# Side-chain replacements in a minibinder against a DUF3303 protein

The target is a DUF3303 domain-containing protein from Alcaligenaceae.

Target sequence: MKTYVALMFAKPEDIGTYGKEVAAAIKSVAGSRMIYVEGGAHMVAIGFATNVEEALIRSTFAKLGRSEQRTWVLPLDSAVHIDQALMDWARKQVPVSPFST

Starting binder sequence: SEEEDFLEFLELFEEALEYVIKSGGRTLFRLIQSAFKEIAQSPDFVSVYKTSKNVRKVYERIEKKISSFEKKIEEEEEELQ

Here is the predicted structure of the unmutated complex.
């Protein structure tokens, strides 16, 4: 099982609707293994954990959004310097964490 | 067009970055940094970057803002060590 962050961007008037679409897609691959990370006027970040292949995740999110709306899939393993609280949540989604610091 | 859509996205990305810098949110900033690296490596971006002066200008402006704020964060972290 791997952990990721979905980082989505949209105009302020669209981020609510777009965020709901992306959150539904995240739920389809991760079920309840999701966490709201943070959001702003133009962006929302949702953490998730899944066994689904990364390429399929990326293609699923690429089908969403209109015009400038984009969602980036960021592996948490490569982002060890982001935020300790987020990393702690991610560790709990994996039964064994041999790289706990 | 593909170029216009990407330019609109980069301008939105810059607005999001400015919001994050002002709020001081380090978590979102680190995520933005990672996304910016992904953008720079994407085939769609590489193609448009070569042919659009406006995309290059916006990209380079974003790059400078990210680099400037990263240096500020690094200085703060070194101070704590």
């Amino acid at each position: 099982m791997k952990t990721y962050v979905a980082l989505m961007f949209a105009k302020p008037e669209d981020i609510g609707t777009y965020g709901k679409e992306v959150a539904a897609a995240i739920k389809s691959v991760a079920g309840s293994r999701m966490i709201y990370v943070e959001g702003g006027a133009h962006m929302v970040a949702i953490g998730f954990a899944t066994n689904v292949e990364e390429a399929l995740i990326r293609s699923t999110f690429a089908k969403l959004g209109r015009s400038e709306q984009r969602t980036w899939v960021l592996p948490l393993d490569s982002a060890v310097h982001i935020d300790q609280a987020l990393m702690d949540w991610a560790r709990k989604q994996v039964p064994v964490s041999p790289f706990s610091t | 067009s593909e170029e216009e859509d990407f330019l609109e996205f980069l301008e939105l990305f810059e607005e999001a970055l400015e919001y994050v810098i002002k709020s001081g949110g380090r978590t979102l900033f680190r995520l933005i940094q990672s996304a910016f690296k992904e953008i720079a490596q994407s085939p769609d971006f590489v193609s448009v970057y070569k042919t659009s002066k406006n995309v290059r200008k916006v990209y380079e402006r974003i790059e400078k803002k990210i680099s400037s704020f990263e240096k500020k964060i690094e200085e703060e972290e070194e101070e704590l060590q």

All structures and binding outcomes described here are computed predictions, not measurements.

## 1. Leu31Ile

Leu31Ile, in the binder's second helix, is predicted to impair binding. Isoleucine meets the same hydrophobic target residues as leucine, Val5, Leu7 and Ile82, but binder Ser34 loses touch with target Leu74. Branching nearer the backbone may fit this patch less well. The starting design remains the template.

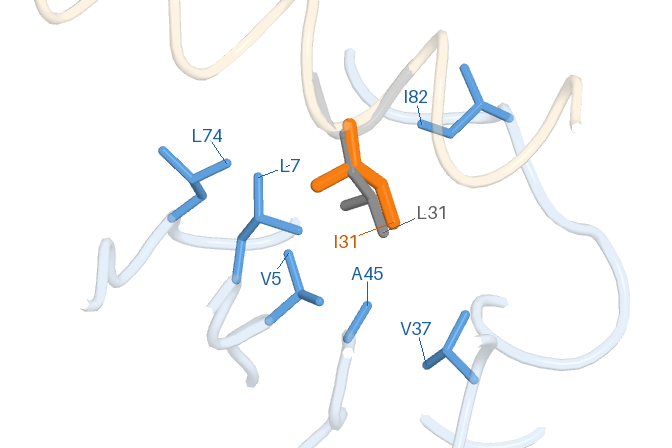
Leu31Ile beside target Val5, Leu7 and Ile82, with the old side chain in gray, the new one in orange and target residues in blue. Throughout, dashed lines are the polar contacts of just the one model drawn; the text goes by what most predictions agree on, which may be fewer bonds.

## 2. Arg30Phe, Ala35Val and Glu74Ala

Together, Arg30Phe, Ala35Val and Glu74Ala leave predicted affinity essentially unchanged. Val35 settles against target Trp72 and Leu74, which alanine only grazed, while Phe30 gives up arginine's contact with target Ile82. Binder position 74, in the fourth helix, has no lasting contact either way. The hydrogen bond from binder Thr27 to target Asp83 also goes, so gains and losses may cancel. The template is unchanged.

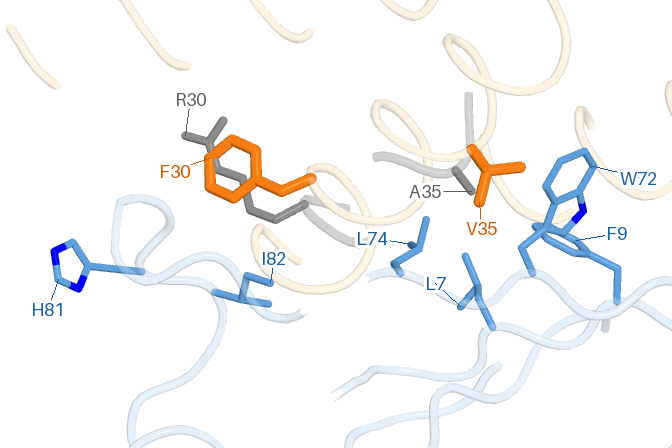
Ala35Val and Arg30Phe near target Trp72, Leu74 and Ile82.

## 3. Leu31Asn

With Leu31Asn, predicted affinity is far lower, and the binder has no reliable placement on the target. Asparagine offers a polar amide where leucine lay against target Val5, Leu7 and Ile82, and those side chains cannot supply hydrogen bonds in return. This suggests that Leu31 anchors the second helix, and it stays.

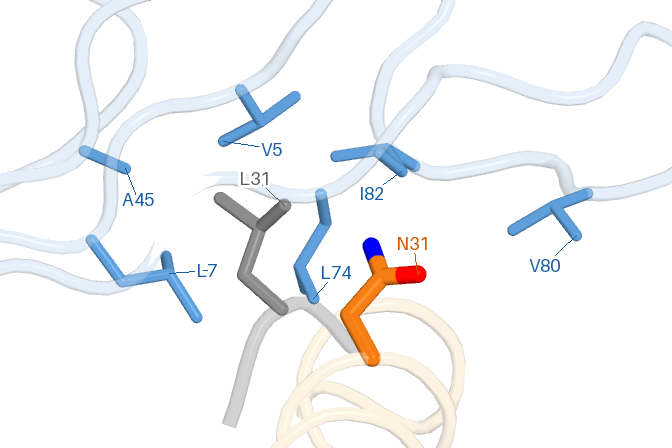
Leu31Asn with target Val5, Leu7 and Ile82.

## 4. Tyr19Glu, Ala35Val and Ser42Glu

The variant combining Tyr19Glu, Ala35Val and Ser42Glu comes out ahead in the prediction. In the first helix, Tyr19 simply rested on target Gly40; Glu19 also reaches target Ala41, hydrogen bonding to its backbone and to target His42. A carboxylate is a natural partner for a loop's exposed backbone amides.

Val35 fills out the contact with target Leu7, Phe9, Trp72 and Leu74, while Glu42, in a binder loop, only brushes Trp72. Both the polar bonds and the fuller packing could contribute, and their effects cannot be separated. This variant becomes the template.

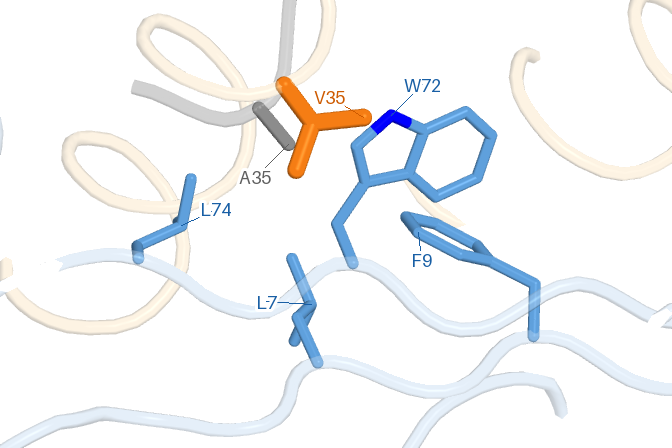
Ala35Val among target Leu7, Phe9, Trp72 and Leu74.

## 5. Leu12Gln, Ala16Leu and Ser34Ala

Leu12Gln, Ala16Leu and Ser34Ala together are predicted to impair binding severely, leaving no dependable model of the complex. In the template, binder Leu12 lies against target Phe9, Ala10, His42 and Glu68, Ala16 against target Phe9 and Met43, and Ser34 against target Leu74. Glutamine may weaken a hydrophobic contact and leucine may crowd the space alanine occupied, but no single replacement can be blamed. None is kept.

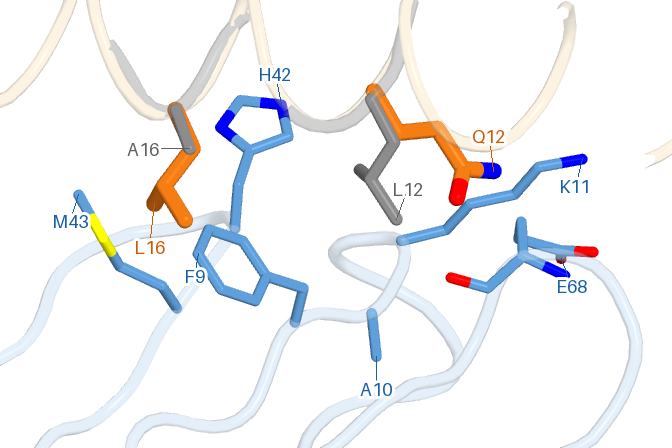
Leu12Gln and Ala16Leu laid onto the template's pose, near target Phe9, Ala10, His42 and Met43.

## 6. Glu42Asp

Shortening the binder's loop residue with Glu42Asp makes no real difference to predicted binding. Glutamate's faint contact with target Trp72 disappears, and binder Glu19 gains a hydrogen bond to the backbone of target His42. Position 42 seems peripheral, and the template keeps glutamate.

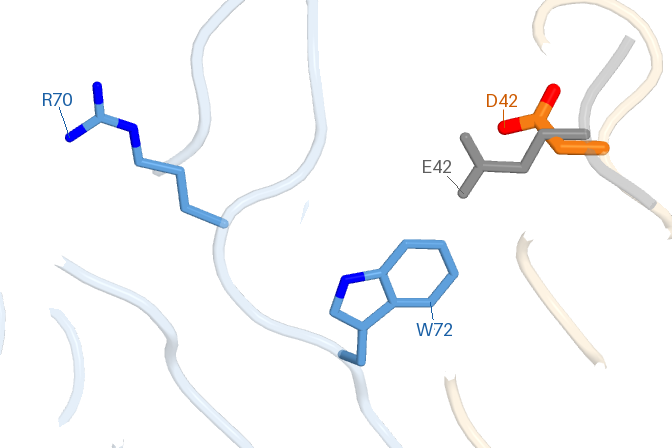
Glu42Asp near target Arg70 and Trp72.

## 7. Leu31Thr

Leu31Thr falls far behind in the prediction. Threonine still touches target Leu7 and makes a hydrogen bond to the backbone of target His81, but it no longer reaches target Val5. In the first helix, binder Glu8 and Glu15 lose their hydrogen bonds to target Ser67 and His42. The new polar bond is apparently a poor exchange for leucine's hydrophobic bulk, so Leu31 is retained.

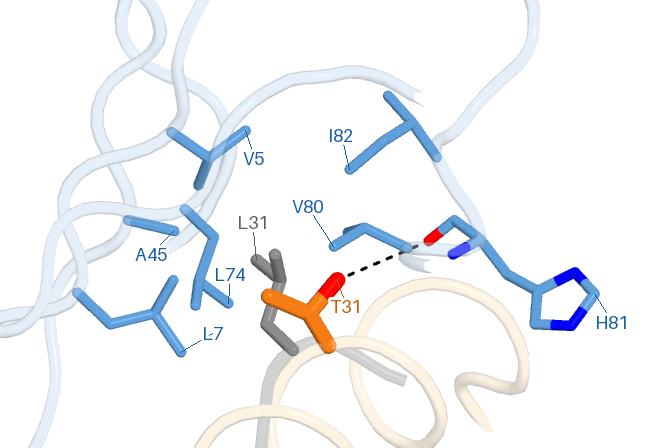
Leu31Thr with target Val5, Leu7 and His81.

## 8. Ile32Ala

Predicted affinity is higher with Ile32Ala, in the second helix. Alanine keeps isoleucine's contact with target Met43, and the changes show up along the first helix. Binder Ala16 now touches target His42 and Glu19 bonds to that residue's backbone, while binder Leu12 and Glu15 let go of it. The smaller side chain may allow the helices to seat more comfortably, though the contacts alone do not establish why. This variant is the new template.

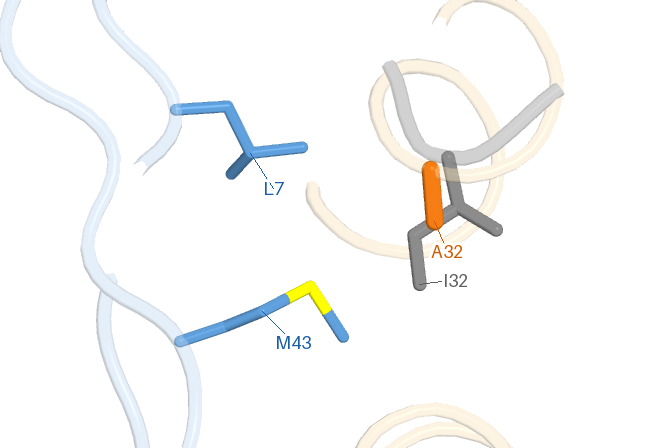
Ile32Ala beside target Leu7 and Met43.

## 9. Leu12Gln

On its own, Leu12Gln lowers predicted affinity. Binder Leu12 spans target Phe9, Ala10, Lys11 and Glu68, whereas glutamine holds only Glu68. Binder Val35 also loses target Phe9, and Glu19 loses its bond to the backbone of target His42. A polar amide probably covers the aromatic ring and adjoining loop less well than leucine, which stays in the template.

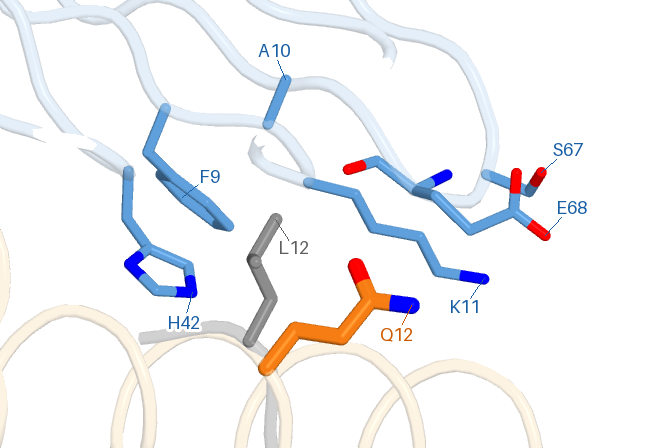
Leu12Gln near target Phe9, Ala10, Lys11 and Glu68.

## 10. Phe13Leu

Phe13Leu, in the first helix, comes out level with the template in the prediction. Both side chains lean on target Phe9, and binder Glu19 adds a contact with target His42. An aromatic ring seems unnecessary here when another hydrophobic group takes its place. The replacement is not carried forward.

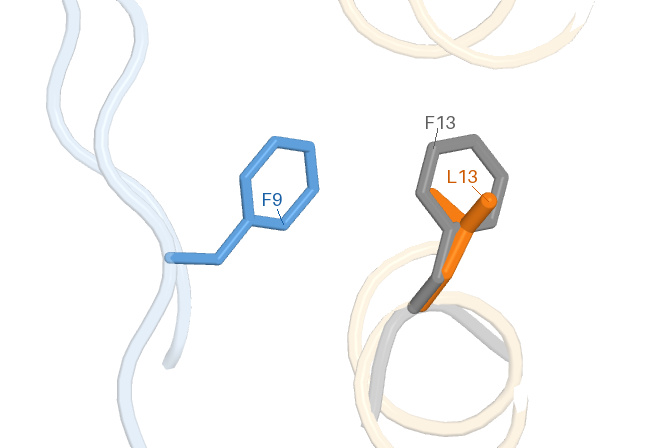
Phe13Leu next to target Phe9.

## 11. Leu31Glu

Leu31Glu is predicted to impair binding sharply, and the binder finds no well-defined position. Taking leucine's place against target Val5, Leu7 and Ile82 would mean stripping water from a carboxylate among nonpolar side chains. That cost is the likely explanation, and the template stands.

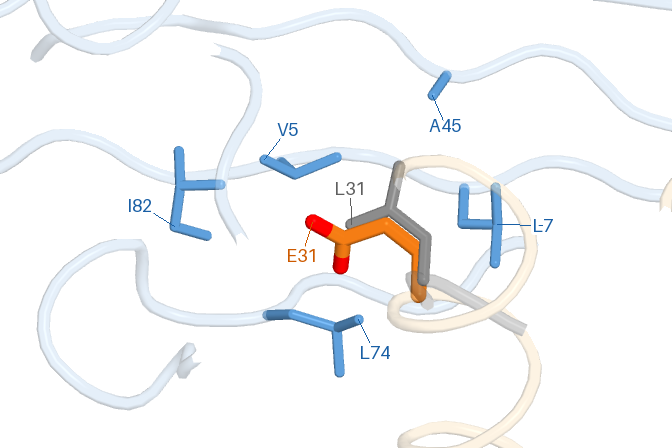
Leu31Glu with target Val5, Leu7 and Ile82.

## 12. Leu31Arg

For Leu31Arg, predicted affinity is much lower. Arginine forms salt bridges with target Glu38 and Asp83, but abandons leucine's contacts with target Val5, Leu7 and Ile82. Binder Thr27 loses its hold on Asp83, and Val35 separates from target Leu74. Pairing charges at the edge of the patch does not appear to make up for leaving its hydrophobic center unfilled. The template keeps Leu31.

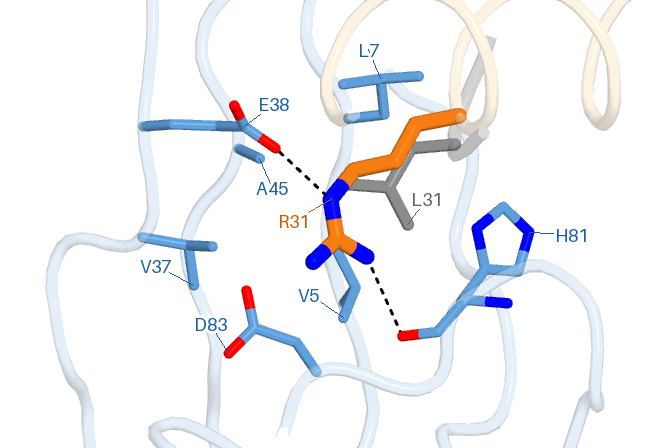
Leu31Arg with target Val5, Leu7, Glu38 and Asp83.

## 13. Gly25Met

Gly25Met, in the loop between the binder's first two helices, is predicted to improve binding. Glycine scarcely reached target Glu38, whereas methionine lies along both Glu38 and Gly40. Nearby, the backbone of binder Leu28 gains a hydrogen bond to target Glu38, and Leu31 extends its contacts to target Leu74. The flexible side chain probably covers unused surface and steadies the start of the second helix. This variant takes over as the template.

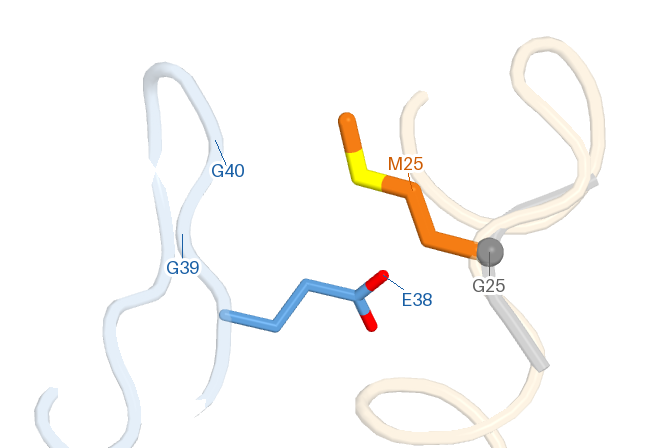
Gly25Met alongside target Glu38, Gly39 and Gly40.

## 14. Ser34Ala

Predicted binding holds steady with Ser34Ala, in the second helix. Serine and alanine both just skim target Leu74, so the hydroxyl seems to add little. Binder Leu31 loses its contact with Leu74 at no evident cost. Serine remains in the template.

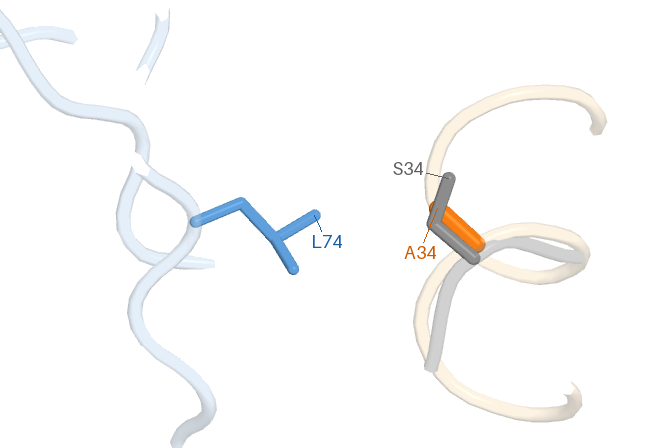
Ser34Ala beside target Leu74.

## 15. Leu12Phe, Glu19Asp and Glu38Trp

This variant carries Leu12Phe, Glu19Asp and Glu38Trp, and it comes out behind in the prediction. Phe12 keeps leucine's partners and adds target His42, while binder Trp38 rests on target Trp72 and Leu74, which glutamate hardly reached. The shorter Asp19 still bonds to the backbone of target Ala41 but loses glutamate's hydrogen bonds to His42. Binder Phe9 and Val35 both come away from target Phe9.

The lost bonds could be responsible, or the larger rings could disturb the fit of their neighbors. The template is left as it was.

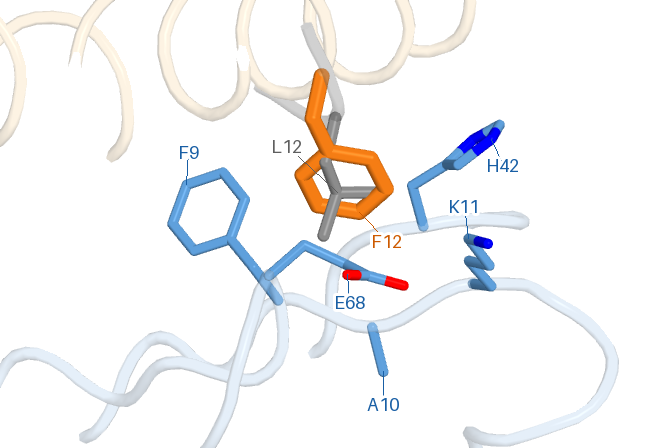
Leu12Phe near target Phe9, Ala10, Lys11, His42 and Glu68.

## 16. Arg30Phe

Taken alone, Arg30Phe has little effect on predicted affinity. Arginine lies against target Ile82, and phenylalanine makes only glancing contact with it. Binder Thr27 picks up Ile82 while Met25 loses target Gly40. Position 30 appears to be a tolerant site at the rim, and the template keeps arginine.

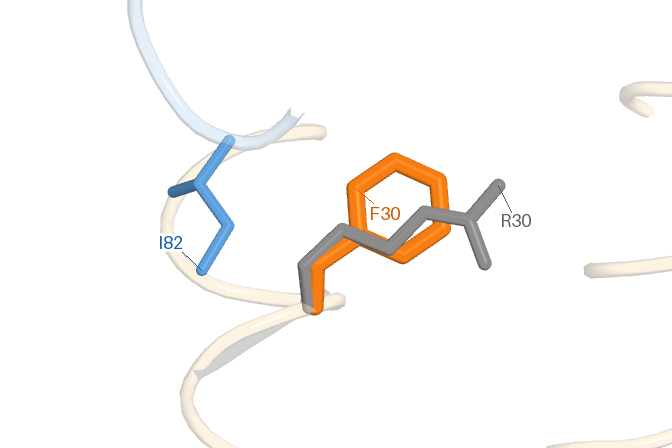
Arg30Phe beside target Ile82.

## 17. Leu12Ile

The prediction puts Leu12Ile behind the template. Isoleucine retains target Phe9, Ala10, Lys11 and Glu68, so its own contacts do not explain the result. Farther along, binder Glu15 gains a hydrogen bond to target His42, but Met25 loses target Gly40 and Leu28 loses its backbone bond to target Glu38. The different branching may shift how the first helix sits. Leu12 is retained.

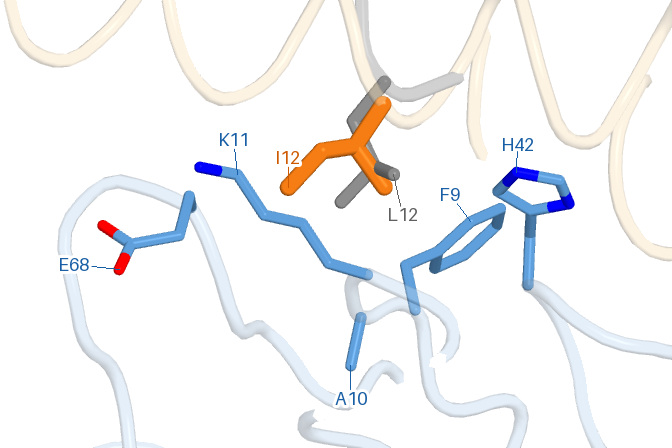
Leu12Ile with target Phe9, Ala10, Lys11 and Glu68.

## 18. Phe9Gln, Ala16Gly and Arg30Phe

Phe9Gln, Ala16Gly and Arg30Phe in combination are predicted to impair binding. Binder Phe9 touched target Phe9, Arg70 and Trp72; glutamine loses Trp72 but adds a hydrogen bond to Arg70. Gly16 loses alanine's contact with target Phe9 and is left nearly clear of His42 and Met43. Phe30 meets target His81, where arginine met Ile82.

Since Arg30Phe was neutral alone, suspicion falls on the first helix, where glycine could both leave a gap and loosen the helical backbone. The template does not change.

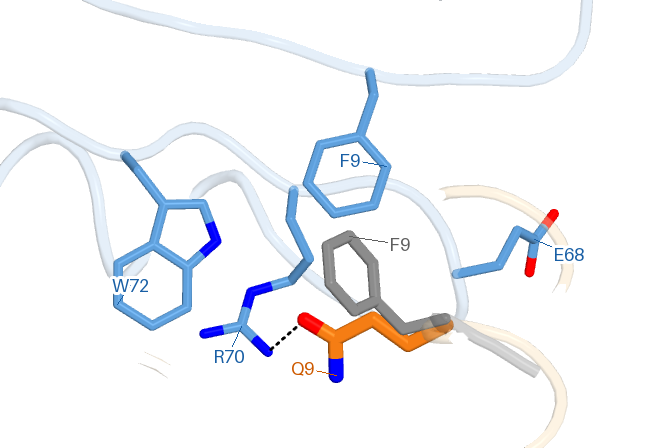
Phe9Gln near target Phe9, Glu68, Arg70 and Trp72.

## 19. Phe9Gln

By itself, Phe9Gln leaves predicted affinity about where it was. Glutamine stays against target Phe9 and trades the ring's contacts with target Arg70 and Trp72 for a hydrogen bond to the backbone of target Gln69. This tolerance points to Ala16Gly as the likely liability in the previous variant, although that replacement is not tested alone and the combination may matter. The template keeps phenylalanine.

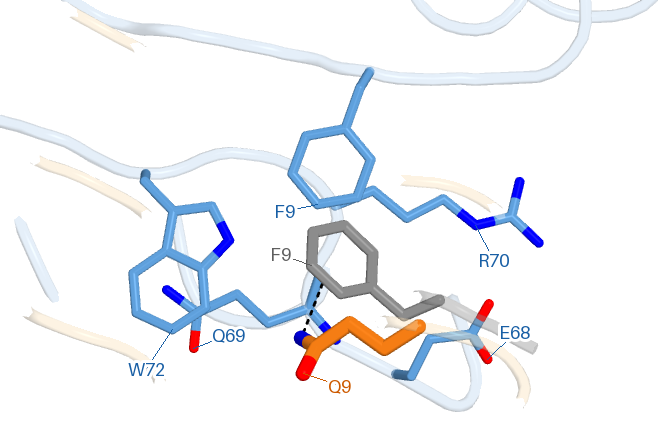
Phe9Gln with target Phe9, Gln69, Arg70 and Trp72.

## What the target wants from a binder

The best design overall is variant 13, which carries Tyr19Glu, Gly25Met, Ile32Ala, Ala35Val and Ser42Glu. Its interface is modelled with confidence, and its predicted affinity is far higher than that of the starting design.

Final binder sequence: SEEEDFLEFLELFEEALEEVIKSGMRTLFRLAQSVFKEIAQEPDFVSVYKTSKNVRKVYERIEKKISSFEKKIEEEEEELQ

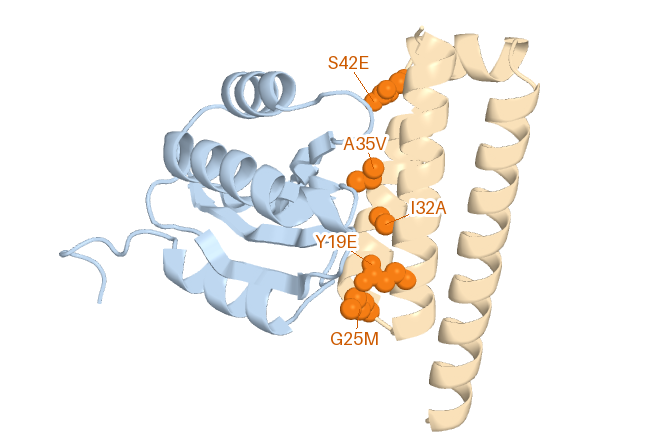
The final complex, with the target in pale blue, the binder in pale orange and the side chains that differ from the start as orange spheres.

The predictions favor closely fitted hydrophobic side chains on the target's strands. Binder position 31 is the most demanding, preferring leucine against target Val5, Leu7, Leu74 and Ile82. Position 12 also prefers leucine, over target Phe9 and the following loop. Even isoleucine is predicted to impair binding at both.

Around target Met43, small side chains are favored: alanine over isoleucine at binder position 32, and probably alanine at 16, where leucine and glycine appear only in combinations that fall behind. Methionine at binder position 25 usefully covers target Glu38 and Gly40. Glu19, bonding to the target's Ala41 and His42, and Val35, against target Phe9, Trp72 and Leu74, look well suited, though their support comes from a joint replacement. Binder Thr27 and Leu28 hold target Asp83 and Glu38 but are untested, and positions 9, 13, 30, 34 and 42 each accept the alternative tried.

Above all, the predictions argue against a polar or charged residue at binder position 31, even one that makes a hydrogen bond or salt bridge, and against giving up leucine at position 12.